# Strengthening a Minibinder Against a Cyclic di-GMP-Binding Protein

The target was a cyclic di-GMP-binding protein from Gammaproteobacteria; cyclic di-GMP is a signaling molecule used by many bacteria. Nothing described here was made or tested in a laboratory: the structures and the effects on binding are all computed predictions.

Target sequence: MTLRGFKPSGVIEFGVRSDEVVTQSTLNLQYTPSPSLIPVQSHLKVFLNDQLMGVQTIEKDQLGKPNQLKMAIDPRYITDFNRIRLEFVGHYQNVCENPANSTLWLEVGKGSSLSLTVQKLPLE

Starting minibinder, 65 residues: GHVPTYLKYFRFFQVTSEDGITYNFVFRKYDNEPEWKLVYSEASGEDDEEAEEIAEELLRELNAQ

Folding the sequences together gives this model.
Amino acid sequence: MTLRGFKPSGVIEFGVRSDEVVTQSTLNLQYTPSPSLIPVQSHLKVFLNDQLMGVQTIEKDQLGKPNQLKMAIDPRYITDFNRIRLEFVGHYQNVCENPANSTLWLEVGKGSSLSLTVQKLPLE
Amino acid sequence: GHVPTYLKYFRFFQVTSEDGITYNFVFRKYDNEPEWKLVYSEASGEDDEEAEEIAEELLRELNAQ
């Protein structure tokens, strides 16, 4: 999915069964920041169910190429129905920025995944 | 009582058709099962046949990995 200045958010939804307890959760993001971004000022925020899980700052050596992020997702905030929200905060110049600028983007790649460690609860 | 522990994986895809319809798919796989399954789909338009065709292609690609 492509995150842009005018559409900076993407949402990923997933379910957990009522007889499952999540003990560990890891989000694996593959992302490519536009080569035009200002490093350090640009970042990617990750939320689970409106709770901030982490912030990945965009570094100079990441620009224009695929990068990997492994982020722990706190299982205390995981419920039956979950929303991960990715929020791109991008800058390509210091003043007079246009949110519709075609160089203002971050790509979240198809290589991205979520891994849950689950314990199944006994019924009865 | 031993409590079974297992891994549960999700993969996420956003696909935009030539007609401009955007599809969001979520696939799930348990580590003790051989195949991915579609568990969520959403579209910005109404084309159930196209949505099913795209999802089946993605599922074949996932299961071929």
């Amino acid at each position: 999915m492509t995150l842009r200045g005018f559409k900076p958010s993407g949402v990923i939804e997933f379910g957990v069964r009522s007889d499952e307890v999540v003990t560990q959760s890891t989000l694996n993001l593959q992302y490519t920041p536009s080569p035009s971004l200002i490093p350090v000022q640009s970042h990617l925020k990750v939320f689970l169910n409106d709770q901030l899980m982490g912030v990945q700052t965009i570094e100079k050596d990441q620009l224009g190429k695929p990068n990997q992020l492994k982020m722990a997702i706190d299982p205390r905030y995981i419920t039956d129905f979950n929303r991960i929200r990715l929020e791109f905060v991008g800058h390509y110049q210091n003043v007079c920025e246009n949110p519709a600028n075609s160089t203002l983007w971050l790509e979240v790649g198809k290589g991205s995944s979520l891994s849950l460690t689950v314990q199944k609860l006994p019924l009865e | 009582g031993h409590v079974p522990t297992y891994l549960k994986y999700f993969r996420f895809f956003q696909v935009t058709s030539e007609d401009g319809i955007t599809y969001n798919f979520v696939f799930r796989k348990y580590d003790n099962e051989p195949e991915w399954k579609l568990v969520y789909s959403e579209a910005s338009g109404e084309d159930d046949e196209e949505a099913e065709e795209i999802a089946e292609e993605l599922l074949r690609e996932l299961n071929a990995q």

In the starting model, the binder's first strand lay along a target strand, and the two backbones hydrogen-bonded at the target's V118, L116 and L114. Binder residues Y6, K8, F10 and F12 supplied much of the side-chain contact. Y6 and Y30 hydrogen-bonded to the target's E20, K8 formed a salt bridge with it, and Y40 hydrogen-bonded to the target's E13. Binder V3 and P4 met the target near Q119 and K120, while Q14, at the strand's other end, touched the target's M1.

Each variant below was compared with the working design, which changed only when a variant was predicted to be better.

## 1. Positions 10 and 12

Under F to L at position 10 with F to L at position 12, the affinity of this binder was predicted to move sharply downward. In the working design, F10 touched the target's F14, L114 and L116, and F12 touched its I12, S113 and L114. The variant's model gave no dependable placement for either leucine. Leucine is greasy but smaller than phenylalanine and not aromatic, which may have mattered here. The pair did not show which position counted more, and both phenylalanines stayed.

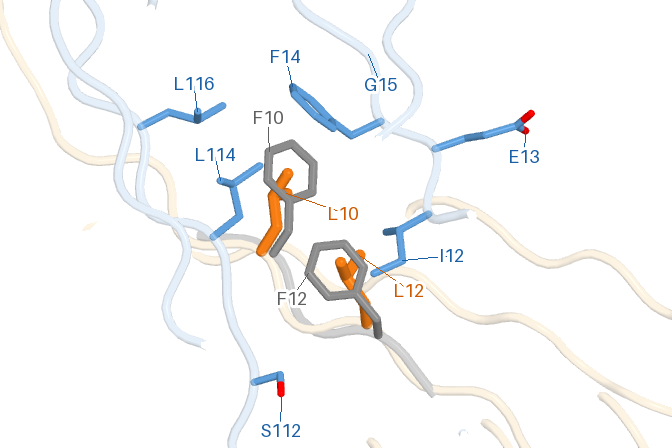
F to L at positions 10 and 12, near target residues F14, L114 and L116, with the old side chains in gray, the new ones in orange and the target in blue. Dashes in these pictures mark polar contacts in a single prediction; the text counts only contacts that most of the models share.

## 2. Positions 12 and 40

The interaction between the target and the variant with F to Y at position 12 and Y to H at position 40 was predicted to suffer. F12 had rested against the target's I12, S113 and L114, and Y40 had hydrogen-bonded to its E13. Neither new residue could be placed reliably. Tyrosine's added polar hydroxyl may have suited the greasy I12 and L114 poorly, but the histidine could equally have been responsible. The working design was unchanged.

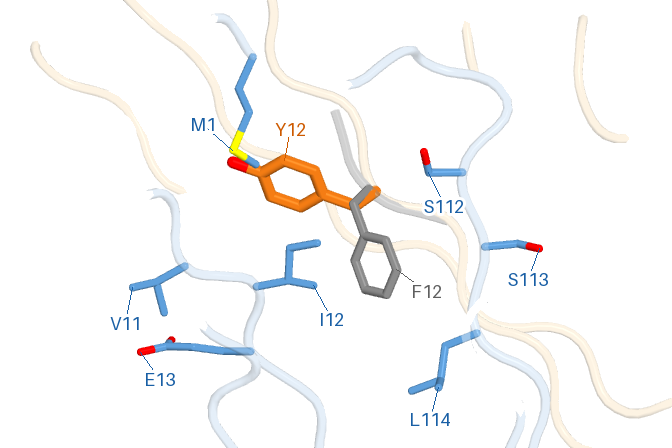
F to Y at position 12, near target residues I12, S113 and L114.

## 3. Position 3

With V to I at position 3 set against the working design, the two were predicted to be about equivalent. V3 sat in a loop and touched the target's Q119, and I3 did the same. The substitution added only a little greasy bulk, a plausible reason for so small an effect. V3 was kept.

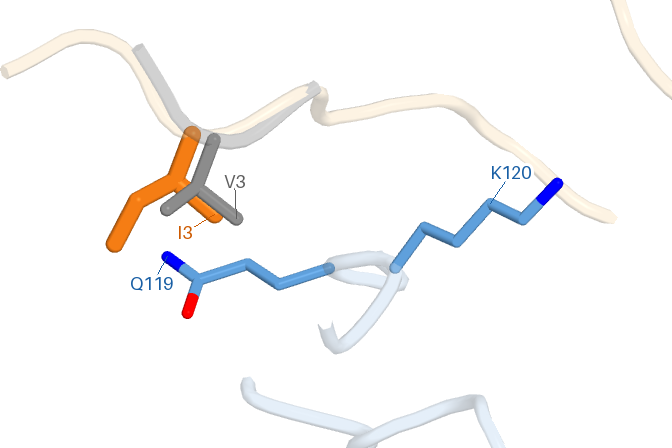
V to I at position 3, near target residues Q119 and K120.

## 4. Position 14

The variant with Q to F at position 14 was predicted to gain affinity. Q14 had touched only the target's M1, whereas F14 reached both M1 and I12. Nearby, binder F12 gained contact and a backbone hydrogen bond with the target's S112, while the R11 side chain lost its hydrogen bond to that residue's backbone. A greasy aromatic ring probably suited M1 and I12 better than a polar amide. F14 was carried forward.

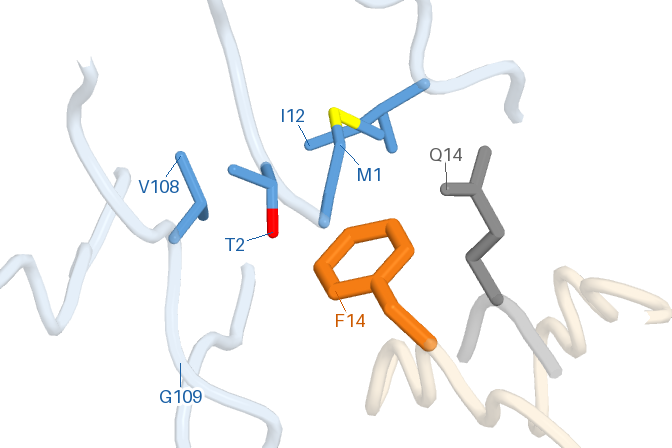
Q to F at position 14, near target residues M1 and I12.

## 5. Positions 4 and 10

Under P to E at position 4 with F to M at position 10, the affinity of this binder was predicted to move downward. E4 kept the backbone hydrogen bond with the target's K120, and M10 kept every contact F10 had made with F14, L114 and L116. The one listed change was that binder E42 came close to the target's E13, and repulsion between these like charges may have contributed. The contacts explained little else, and the working design stood.

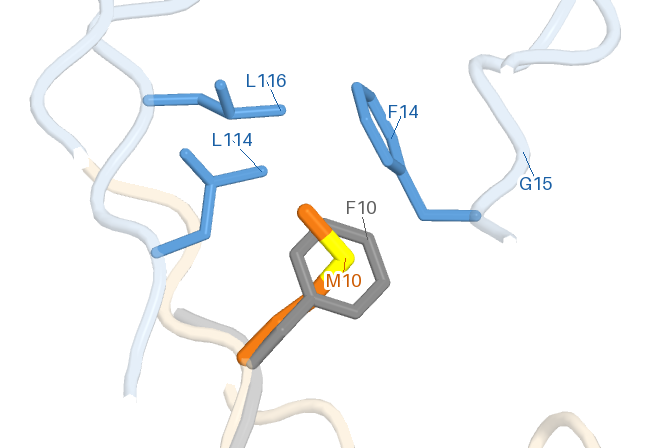
F to M at position 10, near target residues F14, L114 and L116.

## 6. Position 9

The interaction between the target and the variant with Y to E at position 9 was predicted to be essentially unaffected. Y9 had rested against the target's S115, while E9 only grazed L114 and S115. The tyrosine's contact was therefore probably worth little in this model. Y9 remained in place.

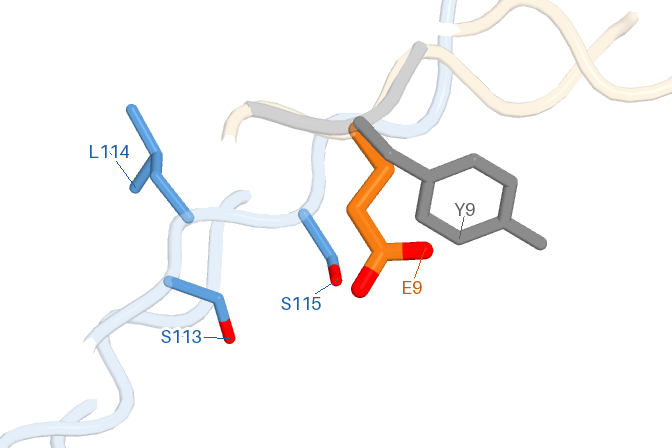
Y to E at position 9, near target residues L114 and S115.

## 7. Positions 6 and 30

With Y to V at position 6 and Y to H at position 30 set against the working design, the variant was predicted to be far worse. Both tyrosines had hydrogen-bonded to the target's E20, and Y6 had also touched V118 and K120. No trustworthy placement emerged for either replacement. Valine is smaller and its side chain cannot hydrogen-bond to E20, a likely part of the loss, though the histidine's share was unknown. Both tyrosines stayed.

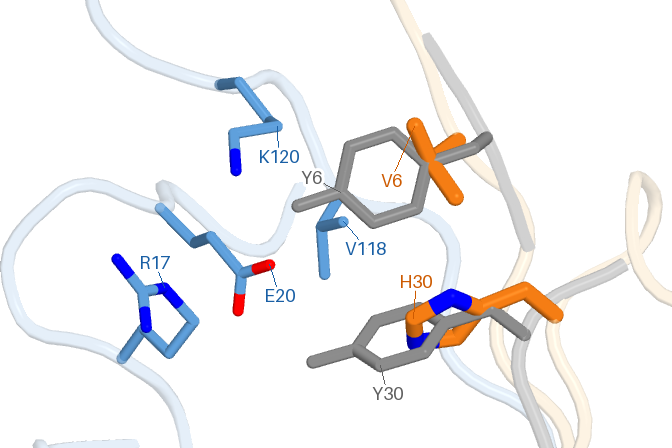
Y to V at position 6 and Y to H at position 30, near target residues E20, V118 and K120.

## 8. Positions 9 and 40

The variant with Y to S at position 9 and Y to Q at position 40 was predicted to gain affinity. S9 made only slight contact with the target's L114 and S115, less than Y9 had made. Q40 preserved the hydrogen bond to the target's E13, although binder E42 now lay near that same acid. These contacts did not explain the gain, nor could it be assigned to either substitution. S9 and Q40 both joined F14 in the working design.

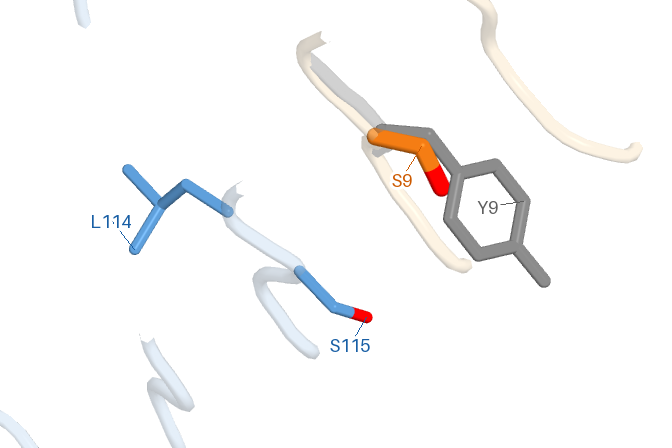
Y to S at position 9, near target residues L114 and S115.

## 9. Position 10

Under F to L at position 10, now tried alone, the affinity of this binder was predicted to move downward. L10 kept the backbone hydrogen bond with the target's L114 and still touched F14 and L114, but lost L116. Leucine's smaller size probably accounted for that lost contact. F10 was retained.

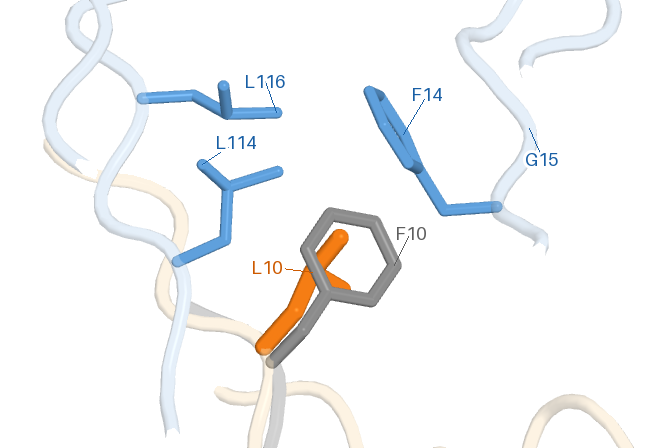
F to L at position 10, near target residues F14, L114 and L116.

## 10. Position 12

The interaction between the target and the variant with F to Y at position 12 alone was predicted to suffer badly. F12 had touched the target's I12, S112, S113 and L114. In the variant, the strand slid by two residues, so that Y12 met F14, L114 and L116, where F10 had been. The contacts of V3 and P4 with the target's Q119 and K120 were lost. The polar hydroxyl may have been a poor match for F12's original surroundings. F12 stayed.

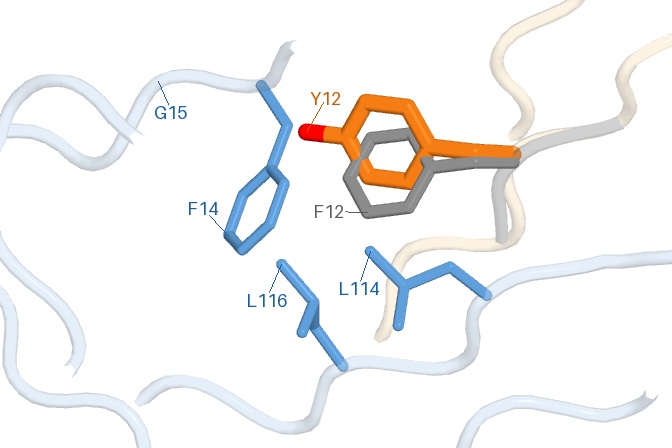
F to Y at position 12, with the old binder laid onto the new pose, near target residues F14, L114 and L116.

## 11. Positions 6 and 10

With Y to F at position 6 and F to L at position 10 set against the working design, the variant was predicted to be worse. F6 still touched the target's V118 and K120 but, lacking a hydroxyl, lost the hydrogen bond to E20. L10 again lost L116, and Q40 lost its hydrogen bond to E13. Because the leucine alone had already been predicted to weaken binding, the cost of F6 remained unclear. Y6 and F10 stayed.

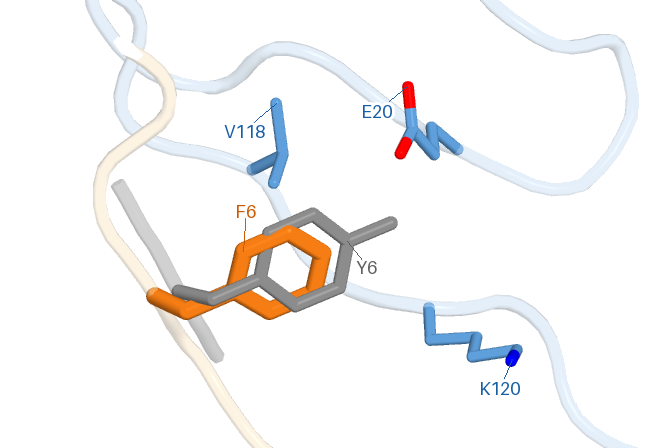
Y to F at position 6, near target residues E20, V118 and K120.

## 12. Position 3, revisited

The variant with V to I at position 3, now made on the updated working design, was predicted to keep about the same affinity. I3 touched the target's Q119 just as V3 had. The two side chains are similarly greasy and close in size, which fits the small effect. V3 was kept.

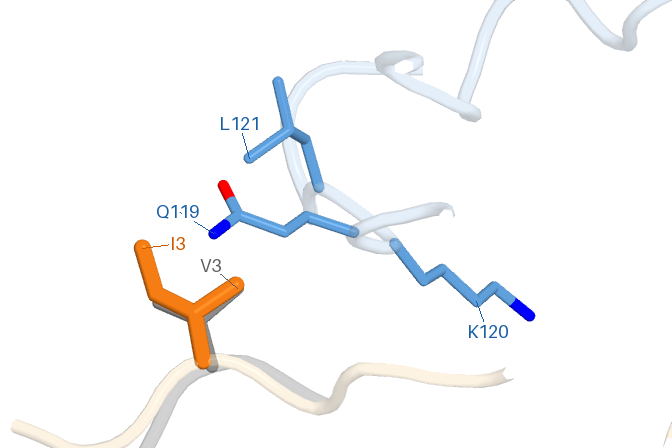
V to I at position 3, near target residues Q119, K120 and L121.

## 13. Positions 8 and 9

Under K to I at position 8 with S to E at position 9, the affinity of this binder was predicted to move upward. K8 had formed a salt bridge with the target's E20, and its side chain had hydrogen-bonded to the backbone of G15. I8 gave up both, keeping its backbone hydrogen bond with L116 and its contact with V118. E9 gained a hydrogen bond to the target's S115, which may have helped, but the two effects were not separated. I8 and E9 were carried forward.

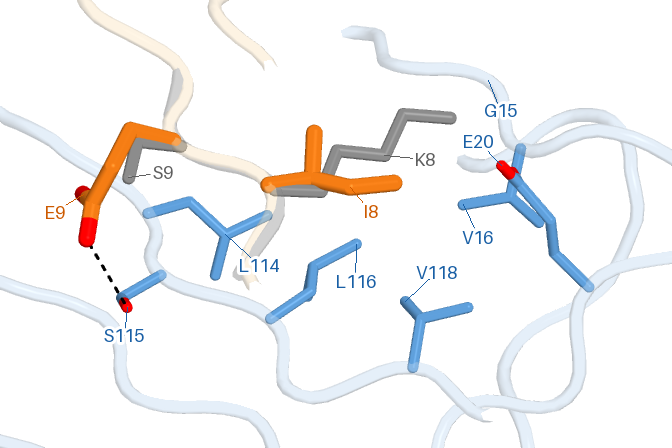
K to I at position 8 and S to E at position 9, near target residues G15, E20, S115, L116 and V118.

## 14. Positions 4 and 14

The interaction between the target and the variant with P to Y at position 4 and F to P at position 14 was predicted to suffer badly. Binder F14 had touched the target's M1, I12, V108 and G109, while P14 held no lasting contact. The strand also slid by two residues, placing Y4 against V118 and K120 with a hydrogen bond to E20. Proline's smaller, non-aromatic side chain may have failed to replace the ring, though Y4's part was unresolved. P4 and F14 stayed.

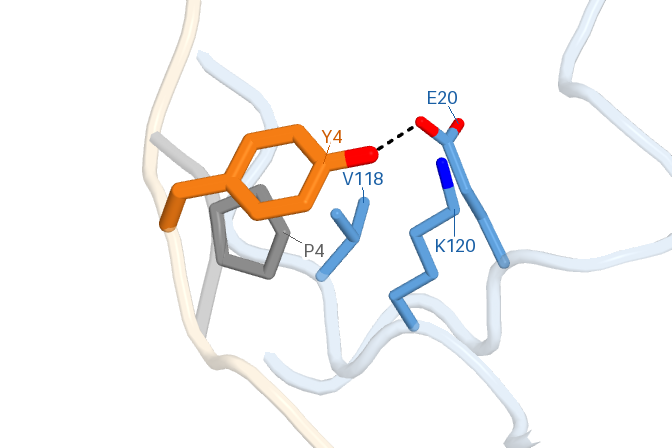
P to Y at position 4, with the old binder laid onto the new pose, near target residues E20, V118 and K120.

## 15. Position 10, a charged residue

With F to K at position 10 set against the working design, the variant was predicted to be far worse. F10 had touched the target's F14, L114 and L116. K10 instead formed a salt bridge with E20 as the strand shifted, and the contacts of V3 and P4 with the target, along with Y6's hydrogen bond to E20, disappeared. A charged side chain was probably ill suited to F10's greasy surroundings. F10 stayed.

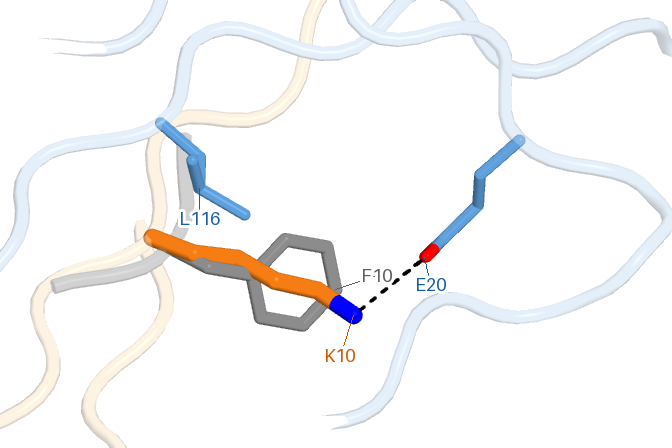
F to K at position 10, with the old binder laid onto the new pose, near target residues E20 and L116.

## 16. Positions 10 and 40

The variant with F to Y at position 10 and Q to I at position 40 was predicted to lose affinity. Y10 kept all of F10's contacts, and its side chain added a hydrogen bond to the backbone of the target's G15. I40 still touched the target's E13 but could not hydrogen-bond to it, which may have contributed to the loss. The pair left the effect of Y10 alone unknown, and the working design stood.

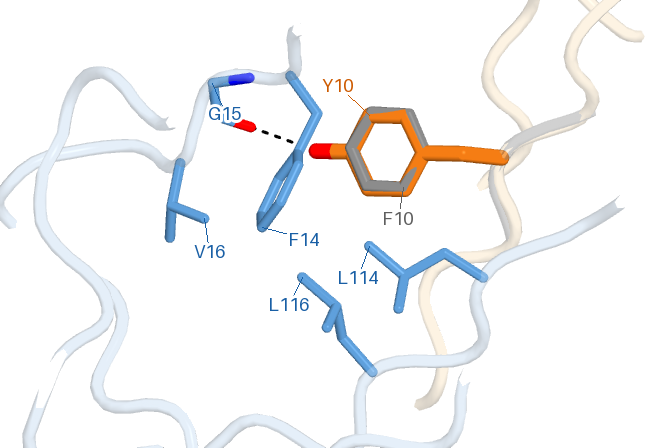
F to Y at position 10, near target residues F14, G15, L114 and L116.

## The finished design

The best design overall was the one reached with I8 and E9, which also carried F14 and Q40. It was predicted to bind far better than the starting design.

Final sequence: GHVPTYLIEFRFFFVTSEDGITYNFVFRKYDNEPEWKLVQSEASGEDDEEAEEIAEELLRELNAQ

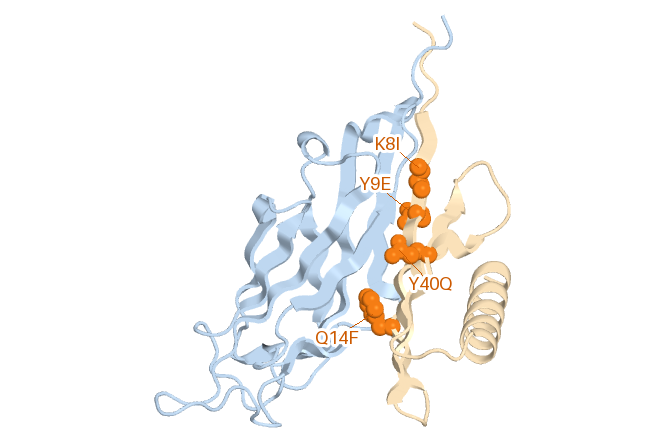
The whole final complex, with the target in pale blue, the binder in pale orange and the side chains that differ from the start shown as orange spheres.

## What this target wants from a binder

The predictions favored a binder strand paired with the target's 112 to 118 stretch and carrying aromatic side chains at key points. Position 10 called for phenylalanine against F14, L114 and L116: leucine alone was predicted to be worse and lysine far worse, while methionine and tyrosine were tried only alongside other changes. Position 12 also favored phenylalanine, since tyrosine alone was predicted to be far worse. At position 14, a phenylalanine near the target's M1 and I12 was preferred to glutamine.

Tyrosine at position 6, with its hydrogen bond to E20, looked worth keeping, though its replacements were never tested alone. Glutamine at position 40 could hydrogen-bond to E13 and belonged to a favorable pair. Position 8 tolerated the loss of a salt bridge in a pair predicted to be better, so isoleucine was acceptable there. Position 9 was permissive, with glutamate part of the best design, and position 3 accepted valine or isoleucine alike.

The predictions advised against putting a charge at position 10 or a hydroxyl on the ring at position 12. They also gave reason for caution about changing the proline at position 4 or placing one at position 14, although those substitutions were seen only in combination.